# Substitutions in a nanobody against a VOC domain-containing protein

The starting design is a 119-residue nanobody (VHH) that sits against its target, a VOC domain-containing protein, using all three CDR loops and part of its framework. Nothing here is measured: the structures and all effects on binding are computed predictions.

Target sequence: MKKIDHIGIAVKDIKVSNALFEKLLGIQPYKQEEVGSEDVLTSFFKTDTTKIELLAATNENSVIAKFLEKKGEGIHHIAFEVDNIEEEIKRLQNNGFEVLNEIPKKGADNKLVVFLHPKSTNGVLIELCQSIK

Starting design: ELQLVESGGGLVQAGGSLTVSCAASGFSKNLYEQGWSRQAPGKERELVAAIFDDGDTLYADTVKGRFTISRDNAKNTLYLQMNSLKPEDTAMYYCAKQYSEGDYPRLYWGQGTQVTVSG

Co-folded model of the target and the binder:
């Protein structure tokens, strides 16, 4: 497991939160991407070595919509960069972590993505991400 | 409700070919993570192949060049064409498809179909 790639934050209104985070960080988002397979609109802010991703649901079926309904706005996940996601899945399972999706997903920013269940990680949703090349 | 039904497994001679299929029902069309894993006796389940919404595929190194994943979205059916089969390909083959339950993504797994490759 390598560096923290990004922190994902669930928000109700992407336009309102873009304006808020522009003021907070002193920068504009450099990209916005809709991930149709996840029903999520993502806005990207790049700080020095990591990213902040604002995540808004595009419909009620989104995991972000369900997160907002249950927990409100806030940190949704922390993502770590990995070199080989299949090897990391096996390593984490052998160490007792619960992997939610053993078959990786395509996430935002052209990444293969796997999530760990927060019950095995102190209530924090952990993402593993690998660049697709 | 949610249902994944694998079929097409069976006994085949080494070097032979077999196609397994997986019919899905009850899933949202917007949930596109789907693929095949297999488990041999006494071994951990391993990824075999995945197909994404955009048609890109991912294969385990042990099956590259021999296996082909494909789908028919109109029939909600996932396929795995297995060629040049070897005795070490003997396993229970499971299909899986993403669904939403609560605020986390999850995989729904089928019951599996047995593939046995005899030398």
């Amino acid at each position: 497991m390598k560096k923290i790639d990004h922190i994902g934050i669930a928000v109700k209104d992407i336009k309102v939160s873009n304006a808020l985070f522009e003021k907070l960080l002193g920068i504009q988002p450099y990209k916005q991407e809709e991930v149709g397979s996840e029903d999520v609109l993502t806005s990207f802010f790049k700080t020095d070595t990591t990213k902040i991703e604002l995540l808004a649901a595009t419909n009620e079926n989104s995991v972000i919509a369900k997160f907002l309904e249950k927990k409100g706005e806030g940190i949704h996940h922390i993502a770590f960069e990995v070199d080989n996601i299949e090897e990391e899945i096996k390593r984490l399972q052998n160490n007792g972590f619960e992997v939610l999706n053993e078959i990786p997903k395509k996430g935002a920013d052209n990444k293969l993505v796997v999530f760990l269940h927060p019950k095995s990680t102190n209530g924090v949703l952990i993402e593993l991400c690998q660049s697709i090349k | 409700e949610l249902q994944l039904v694998e079929s097409g497994g069976g006994l085949v001679q080494a070097g032979g070919s077999l196609t397994v299929s997986c019919a899905a029902s009850g899933f949202s069309k917007n949930l596109y993570e789907q693929g095949w894993s297999r488990q041999a006796p006494g071994k951990e389940r391993e990824l075999v192949a995945a197909i994404f919404d955009d048609g890109d595929t991912l294969y385990a190194d042990t099956v590259k060049g021999r296996f082909t994943i494909s789908r028919d979205n109109a029939k909600n059916t996932l396929y795995l064409q297995m060629n040049s089969l070897k005795p070490e390909d003997t396993a229970m083959y499971y299909c899986a498809k993403q669904y939403s339950e609560g605020d986390y993504p999850r995989l729904y797994w089928g019951q599996g179909t047995q593939v046995t490759v005899s030398g």

Residues are numbered sequentially along each chain, not by an antibody scheme. The binder's CDR2 gathers around target K105 and K106, with F52 lying against both and D54 and D56 forming salt bridges to K106. Binder E33 and Q98 also meet target K105. In CDR3, D103 rests on the target helix bearing K66 and F67, while Y104 lies on target L100, P118 and L125. Framework residues R45, L47 and W109 cover the area around target E102 and I103.

Step 1. D54Y ranks worse than the starting design, which remains the running best. The CDR2 aspartate lies against target K106 and pairs with its charge, whereas tyrosine is neutral and much larger. The variant has no reliably predicted pose, so loss of the salt bridge is a likely cause but remains an inference.

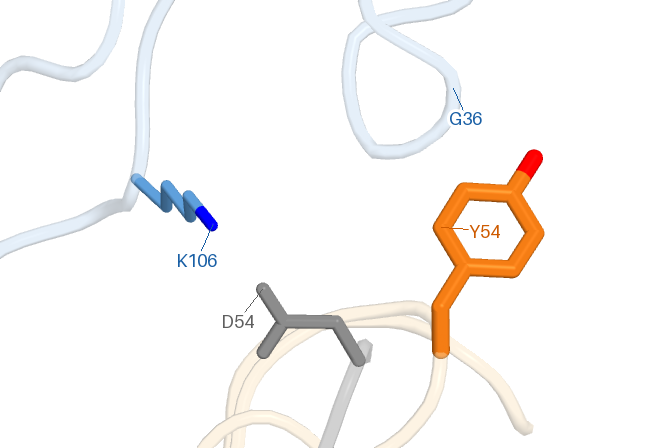
D54Y beside target G36 and K106, with the old side chain in gray, the new one in orange and the target's residues in blue. Dashes in these pictures mark polar contacts in a single prediction; the text follows the consensus of the predictions, so the two can differ.

Step 2. F52P/D56S is expected to reduce affinity sharply. In CDR2, F52 covers target K105, K106 and L112, and D56 pairs with K106. Proline removes the aromatic ring and constrains the backbone, while serine removes the charge. The variant cannot be placed with confidence, and either substitution or both could be responsible.

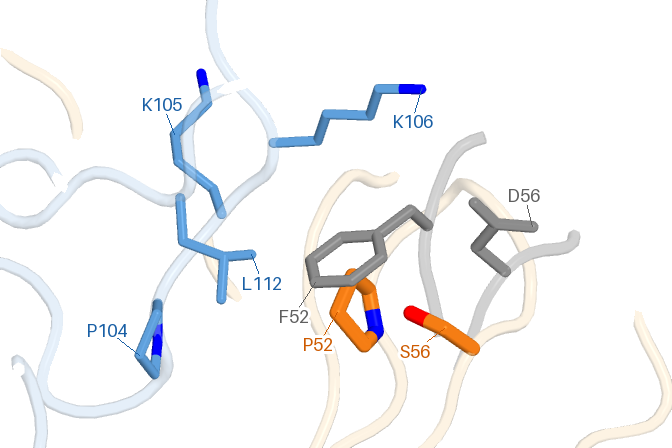
F52P/D56S with target P104, K105, K106 and L112.

Step 3. E33W/L107I ranks far worse than the running best. Beforehand, E33 in CDR1 rests against target K105, and L107 in CDR3 against target N101 and I103; afterwards, no dependable pose emerges. Trading an acid beside a lysine for a bulky indole may be costly, but the branched isoleucine could also contribute.

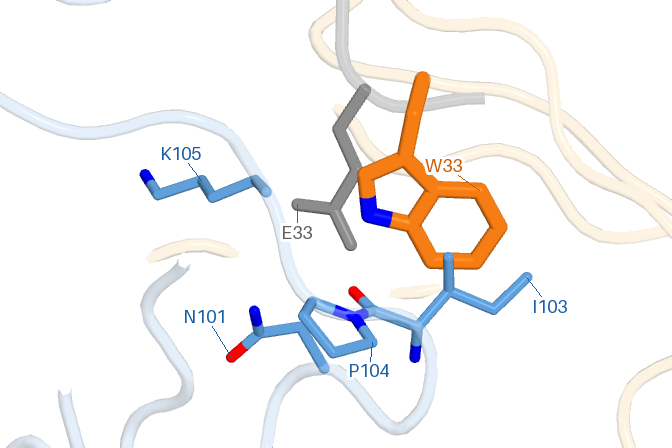
E33W with target N101, I103, P104 and K105.

Step 4. N30L leaves the ranking about the same and is not kept. The CDR1 asparagine only grazes target G36, S37 and D39, and leucine grazes D39 alone. Elsewhere, packing is lost between binder D54 and target K106, and between binder L58 and target P104, at no evident net cost.

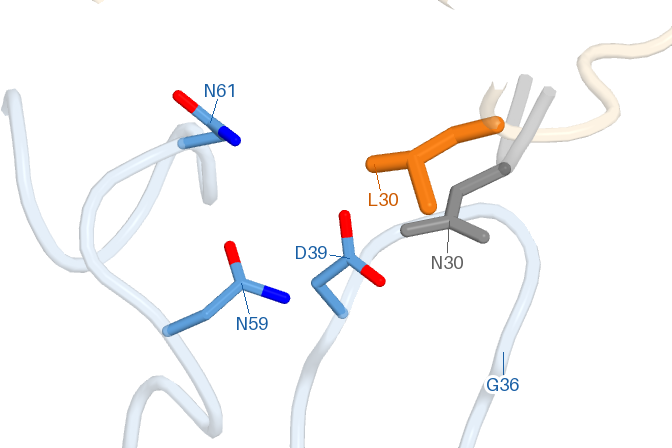
N30L near target G36, D39, N59 and N61.

Step 5. F52D is expected to reduce affinity greatly. A short, charged side chain replaces the ring that covers target L112, K105 and K106, and the pose becomes uncertain. An acid might seem suited to neighbouring lysines, but lysine also has a long hydrocarbon stem, and this position probably needs nonpolar contact with those stems and the leucine.

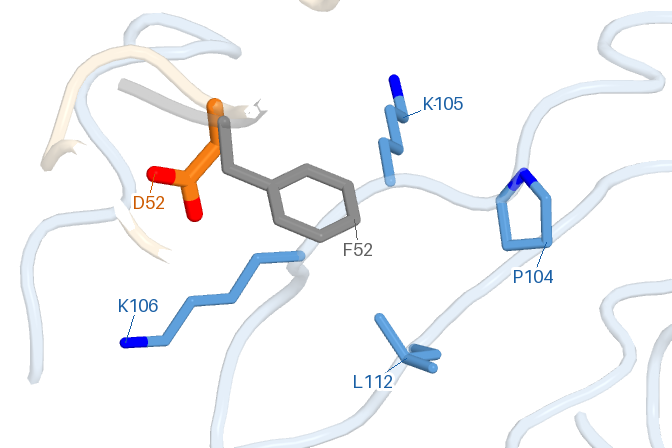
F52D among target P104, K105, K106 and L112.

Step 6. With E33D/L107V, predicted affinity is essentially unchanged, and the running best stands. The shorter D33 only brushes target S37, K105 and K106, while V107 keeps target N101 but loses I103. Binder L58 also leaves target P104. Both substituted positions seem to tolerate a smaller side chain of similar chemistry.

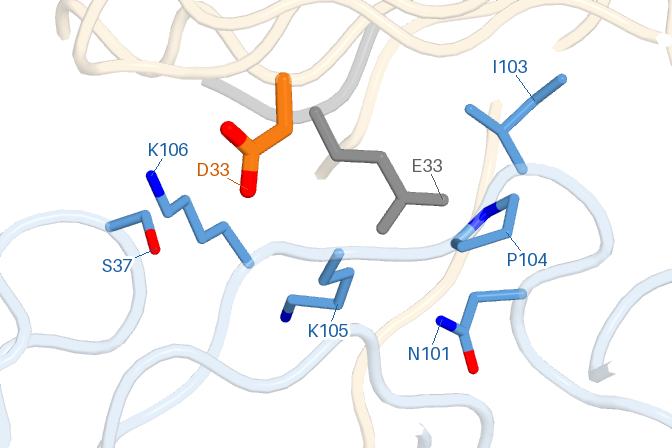
E33D with target S37, N101, I103, P104, K105 and K106.

Step 7. Y104E ranks worse. The CDR3 tyrosine donates or accepts a hydrogen bond at target K71 and lies on the nonpolar patch of L100, P118 and L125. No trustworthy pose is available for glutamate, but its carboxylate would be a poor match for that patch, even with a lysine nearby.

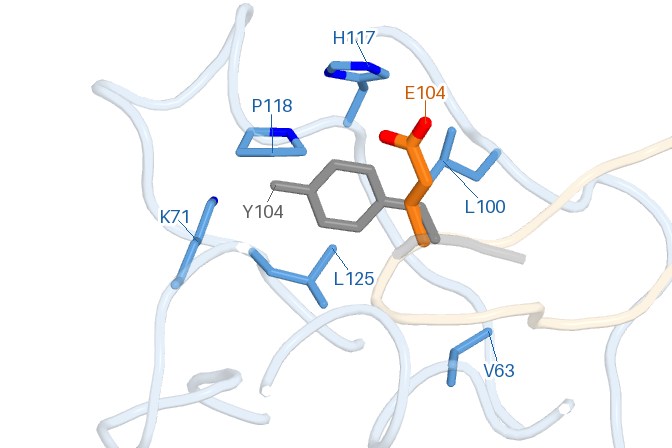
Y104E, laid onto the earlier design's pose, with target V63, K71, L100, H117, P118 and L125.

Step 8. Y104W ranks about level with the running best and is not adopted. Tryptophan retains target P118 and L125 but gives up L100 and the hydrogen bond to K71, while binder D53 gains contact with target S37. Read with step 7, this suggests that an aromatic surface matters more here than the tyrosine hydroxyl.

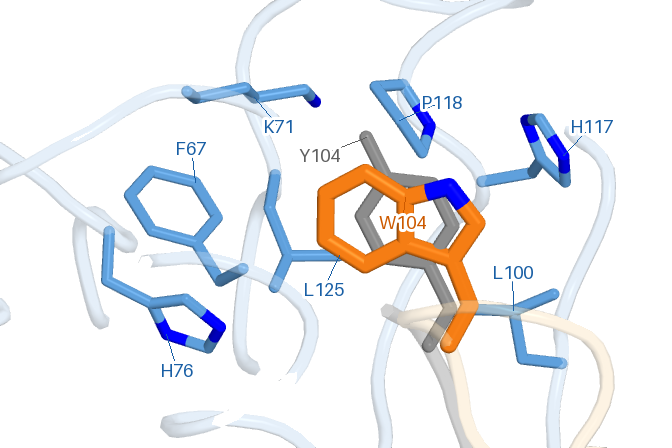
Y104W amid target F67, K71, H76, L100, H117, P118 and L125.

Step 9. G35W brings a large drop in predicted affinity. This CDR1 glycine makes only glancing contact with target I103, and the variant has no well-defined pose. There is probably no room for an indole, either against the target or within the nanobody itself.

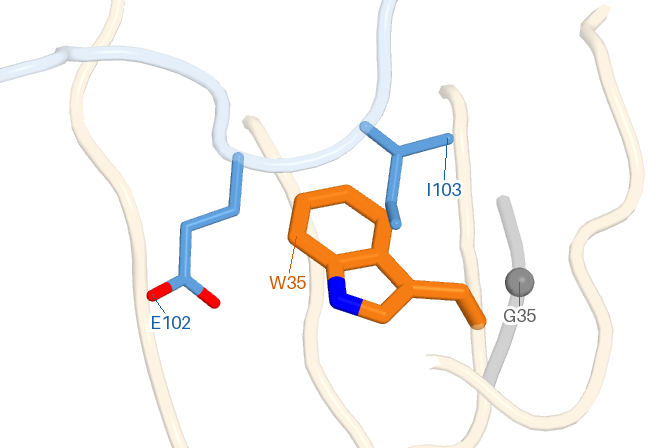
G35W next to target E102 and I103.

Step 10. N30T makes no appreciable difference to the ranking, so the starting design is still the running best. Threonine skims target S37 and D39, as asparagine does, but no longer reaches G36. With leucine also tolerated, this position appears undemanding.

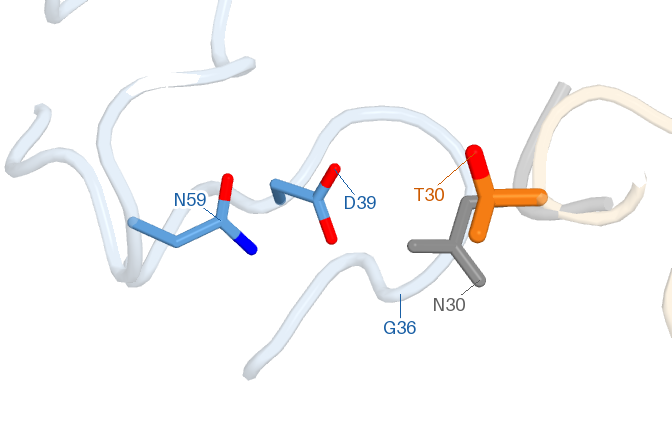
N30T near target G36, D39 and N59.

Step 11. D53W is expected to enhance affinity greatly and gives a new running best. The CDR2 aspartate has no persistent target contact, whereas tryptophan lies on target G36 and S37 and hydrogen-bonds to the backbone of K106. Binder E33 gains a hydrogen bond to that backbone too. Small loop residues leave the main chain accessible, which plausibly suits a broad, flat ring that also carries a hydrogen-bond donor.

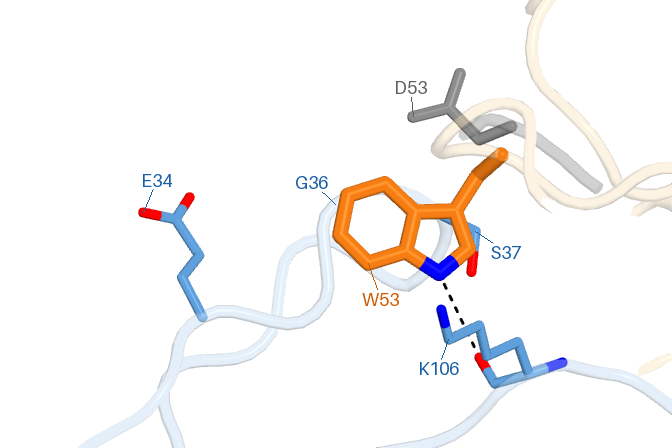
D53W with target E34, G36, S37 and K106.

Step 12. L31N/S100N ranks better than the D53W design, and both substitutions are carried forward. Binder position 31 has no lasting target contact before or after. In CDR3, S100 only brushes target K66, but N100 hydrogen-bonds to the backbone of target N61 and rests on V63. Further along the loop, binder R106 gains a salt bridge to target E98 and contact with L100, and binder L107 forms a main-chain hydrogen bond with target L100. The contacts point to S100N and a better-seated CDR3, although neither substitution is tested alone.

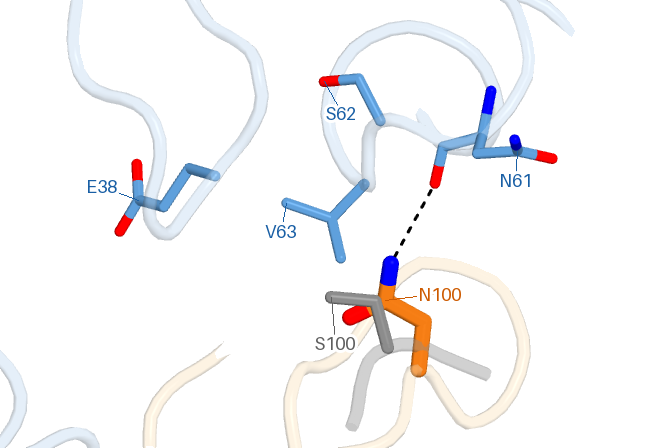
S100N beside target E38, N61, S62 and V63.

Step 13. E33D, now by itself, ranks about the same and is not kept. Aspartate loses the glutamate's contact with target S37 but preserves both the packing on K105 and the hydrogen bond to the K106 backbone. Binder P105 also comes to touch target K105. Either acid appears adequate here.

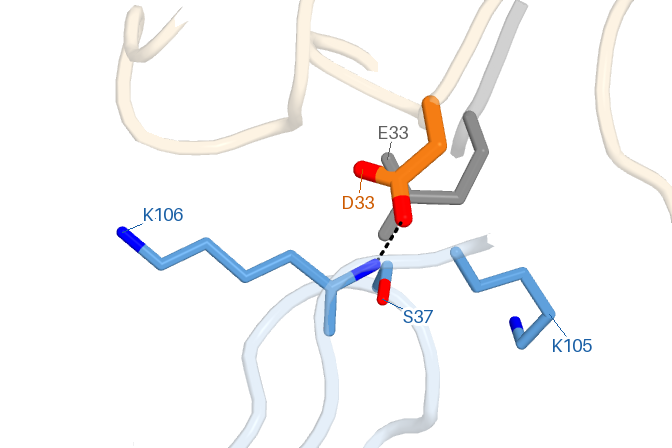
E33D with target S37, K105 and K106.

Step 14. D103G is expected to reduce affinity. In the running best, this CDR3 aspartate lies against target K66 and F67 and forms salt bridges with K70 and K71. Glycine offers only a backbone hydrogen bond to target H76. Lost charge pairing with this lysine-rich helix is a likely cause, perhaps compounded by a more flexible loop.

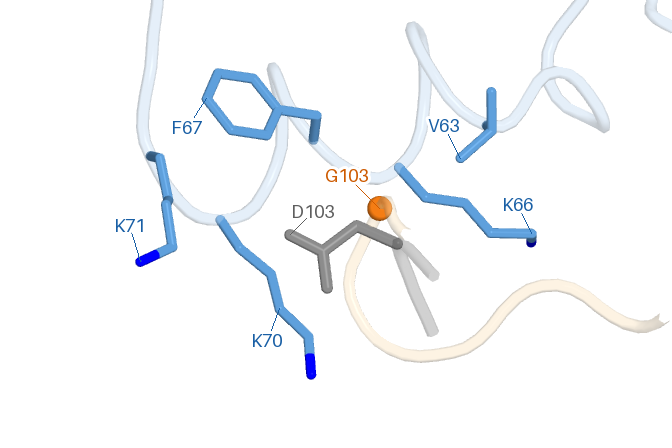
D103G alongside target V63, K66, F67, K70 and K71.

Step 15. P105S ranks better and joins the running best. The CDR3 proline sits against target F115, whereas serine makes only faint contact with target E38, V63, L100 and K105. Binder Q98 also loses its hydrogen bond to target K105. These contact changes do not explain the gain; releasing proline's backbone constraint is one possibility.

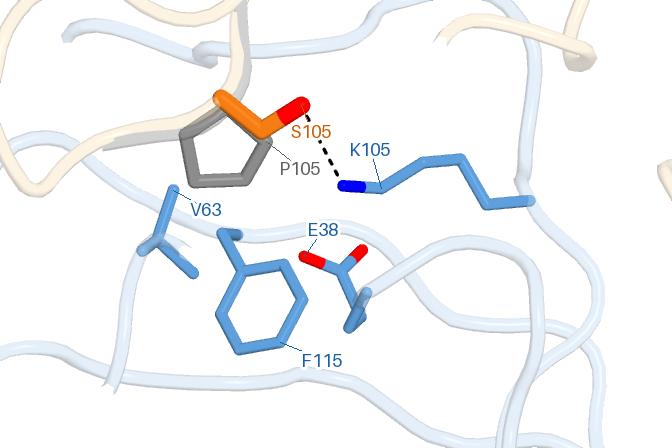
P105S with target E38, V63, K105 and F115.

Step 16. W53T/Y104D ranks far worse. It removes the indole that meets target G36, S37 and the K106 backbone, along with the ring on target P118 and L125, and leaves no reliable pose. Steps 7 and 11 suggest that both losses matter, though their shares cannot be separated.

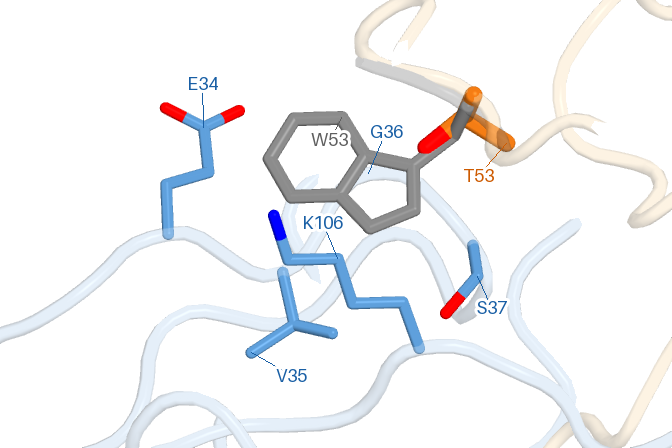
W53T, laid onto the earlier design's pose, with target E34, V35, G36, S37 and K106.

Step 17. S28T/E33D leaves expected affinity about where it is, and the running best is retained. Neither serine nor threonine at binder position 28 engages the target steadily. D33 keeps target K105, loses S37 and gains a hydrogen bond to the K106 backbone. Binder Q98 adds a hydrogen bond to target E38, and binder Y104 reaches target H117, without improving the ranking.

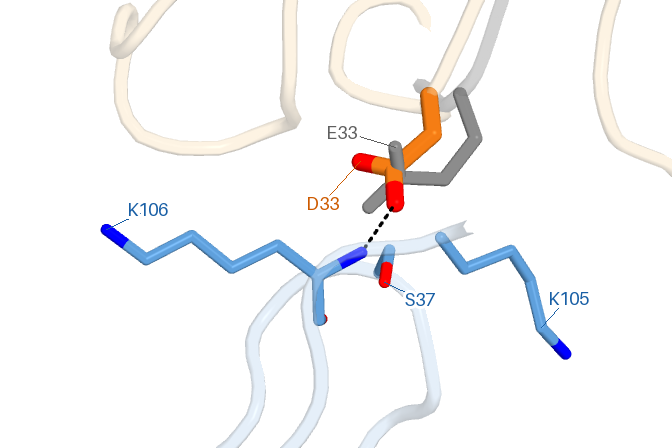
E33D beside target S37, K105 and K106.

The best design overall is the one from step 15, which carries L31N/D53W/S100N/P105S. It ranks far better than the start, and its interface is predicted with confidence.

Final design: ELQLVESGGGLVQAGGSLTVSCAASGFSKNNYEQGWSRQAPGKERELVAAIFWDGDTLYADTVKGRFTISRDNAKNTLYLQMNSLKPEDTAMYYCAKQYNEGDYSRLYWGQGTQVTVSG

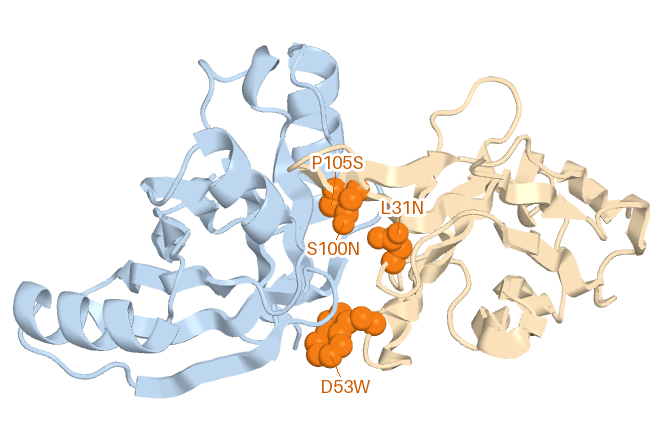
The whole final complex, with the target in pale blue, the binder in pale orange and the side chains that differ from the start as orange spheres.

Against this target, the predictions favor aromatic side chains on nonpolar or open surfaces, with acids placed to meet lysine charges. In CDR2, that means F52 over target K105, K106 and L112, W53 on target G36 and S37, and D54 paired with target K106. Binder D56 pairs with the same lysine, though it is never tested alone.

In CDR3, they favor an acid at 103 facing target K70 and K71, tyrosine or tryptophan at 104 on target P118 and L125, and serine over proline at 105. Binder N100, which reaches the backbone of target N61, is favored in combination with N31. Framework R45, L47 and W109 remain around target E102 and I103, but their importance is untested. Binder position 33 accepts either acid, and position 30 tolerates leucine or threonine in the starting design.

The predictions disfavor acids in place of the binder's rings at 52 and 104, replacement of the salt-bridging aspartates at 54 and 103 by the neutral residues tried, and a bulky side chain in place of binder G35.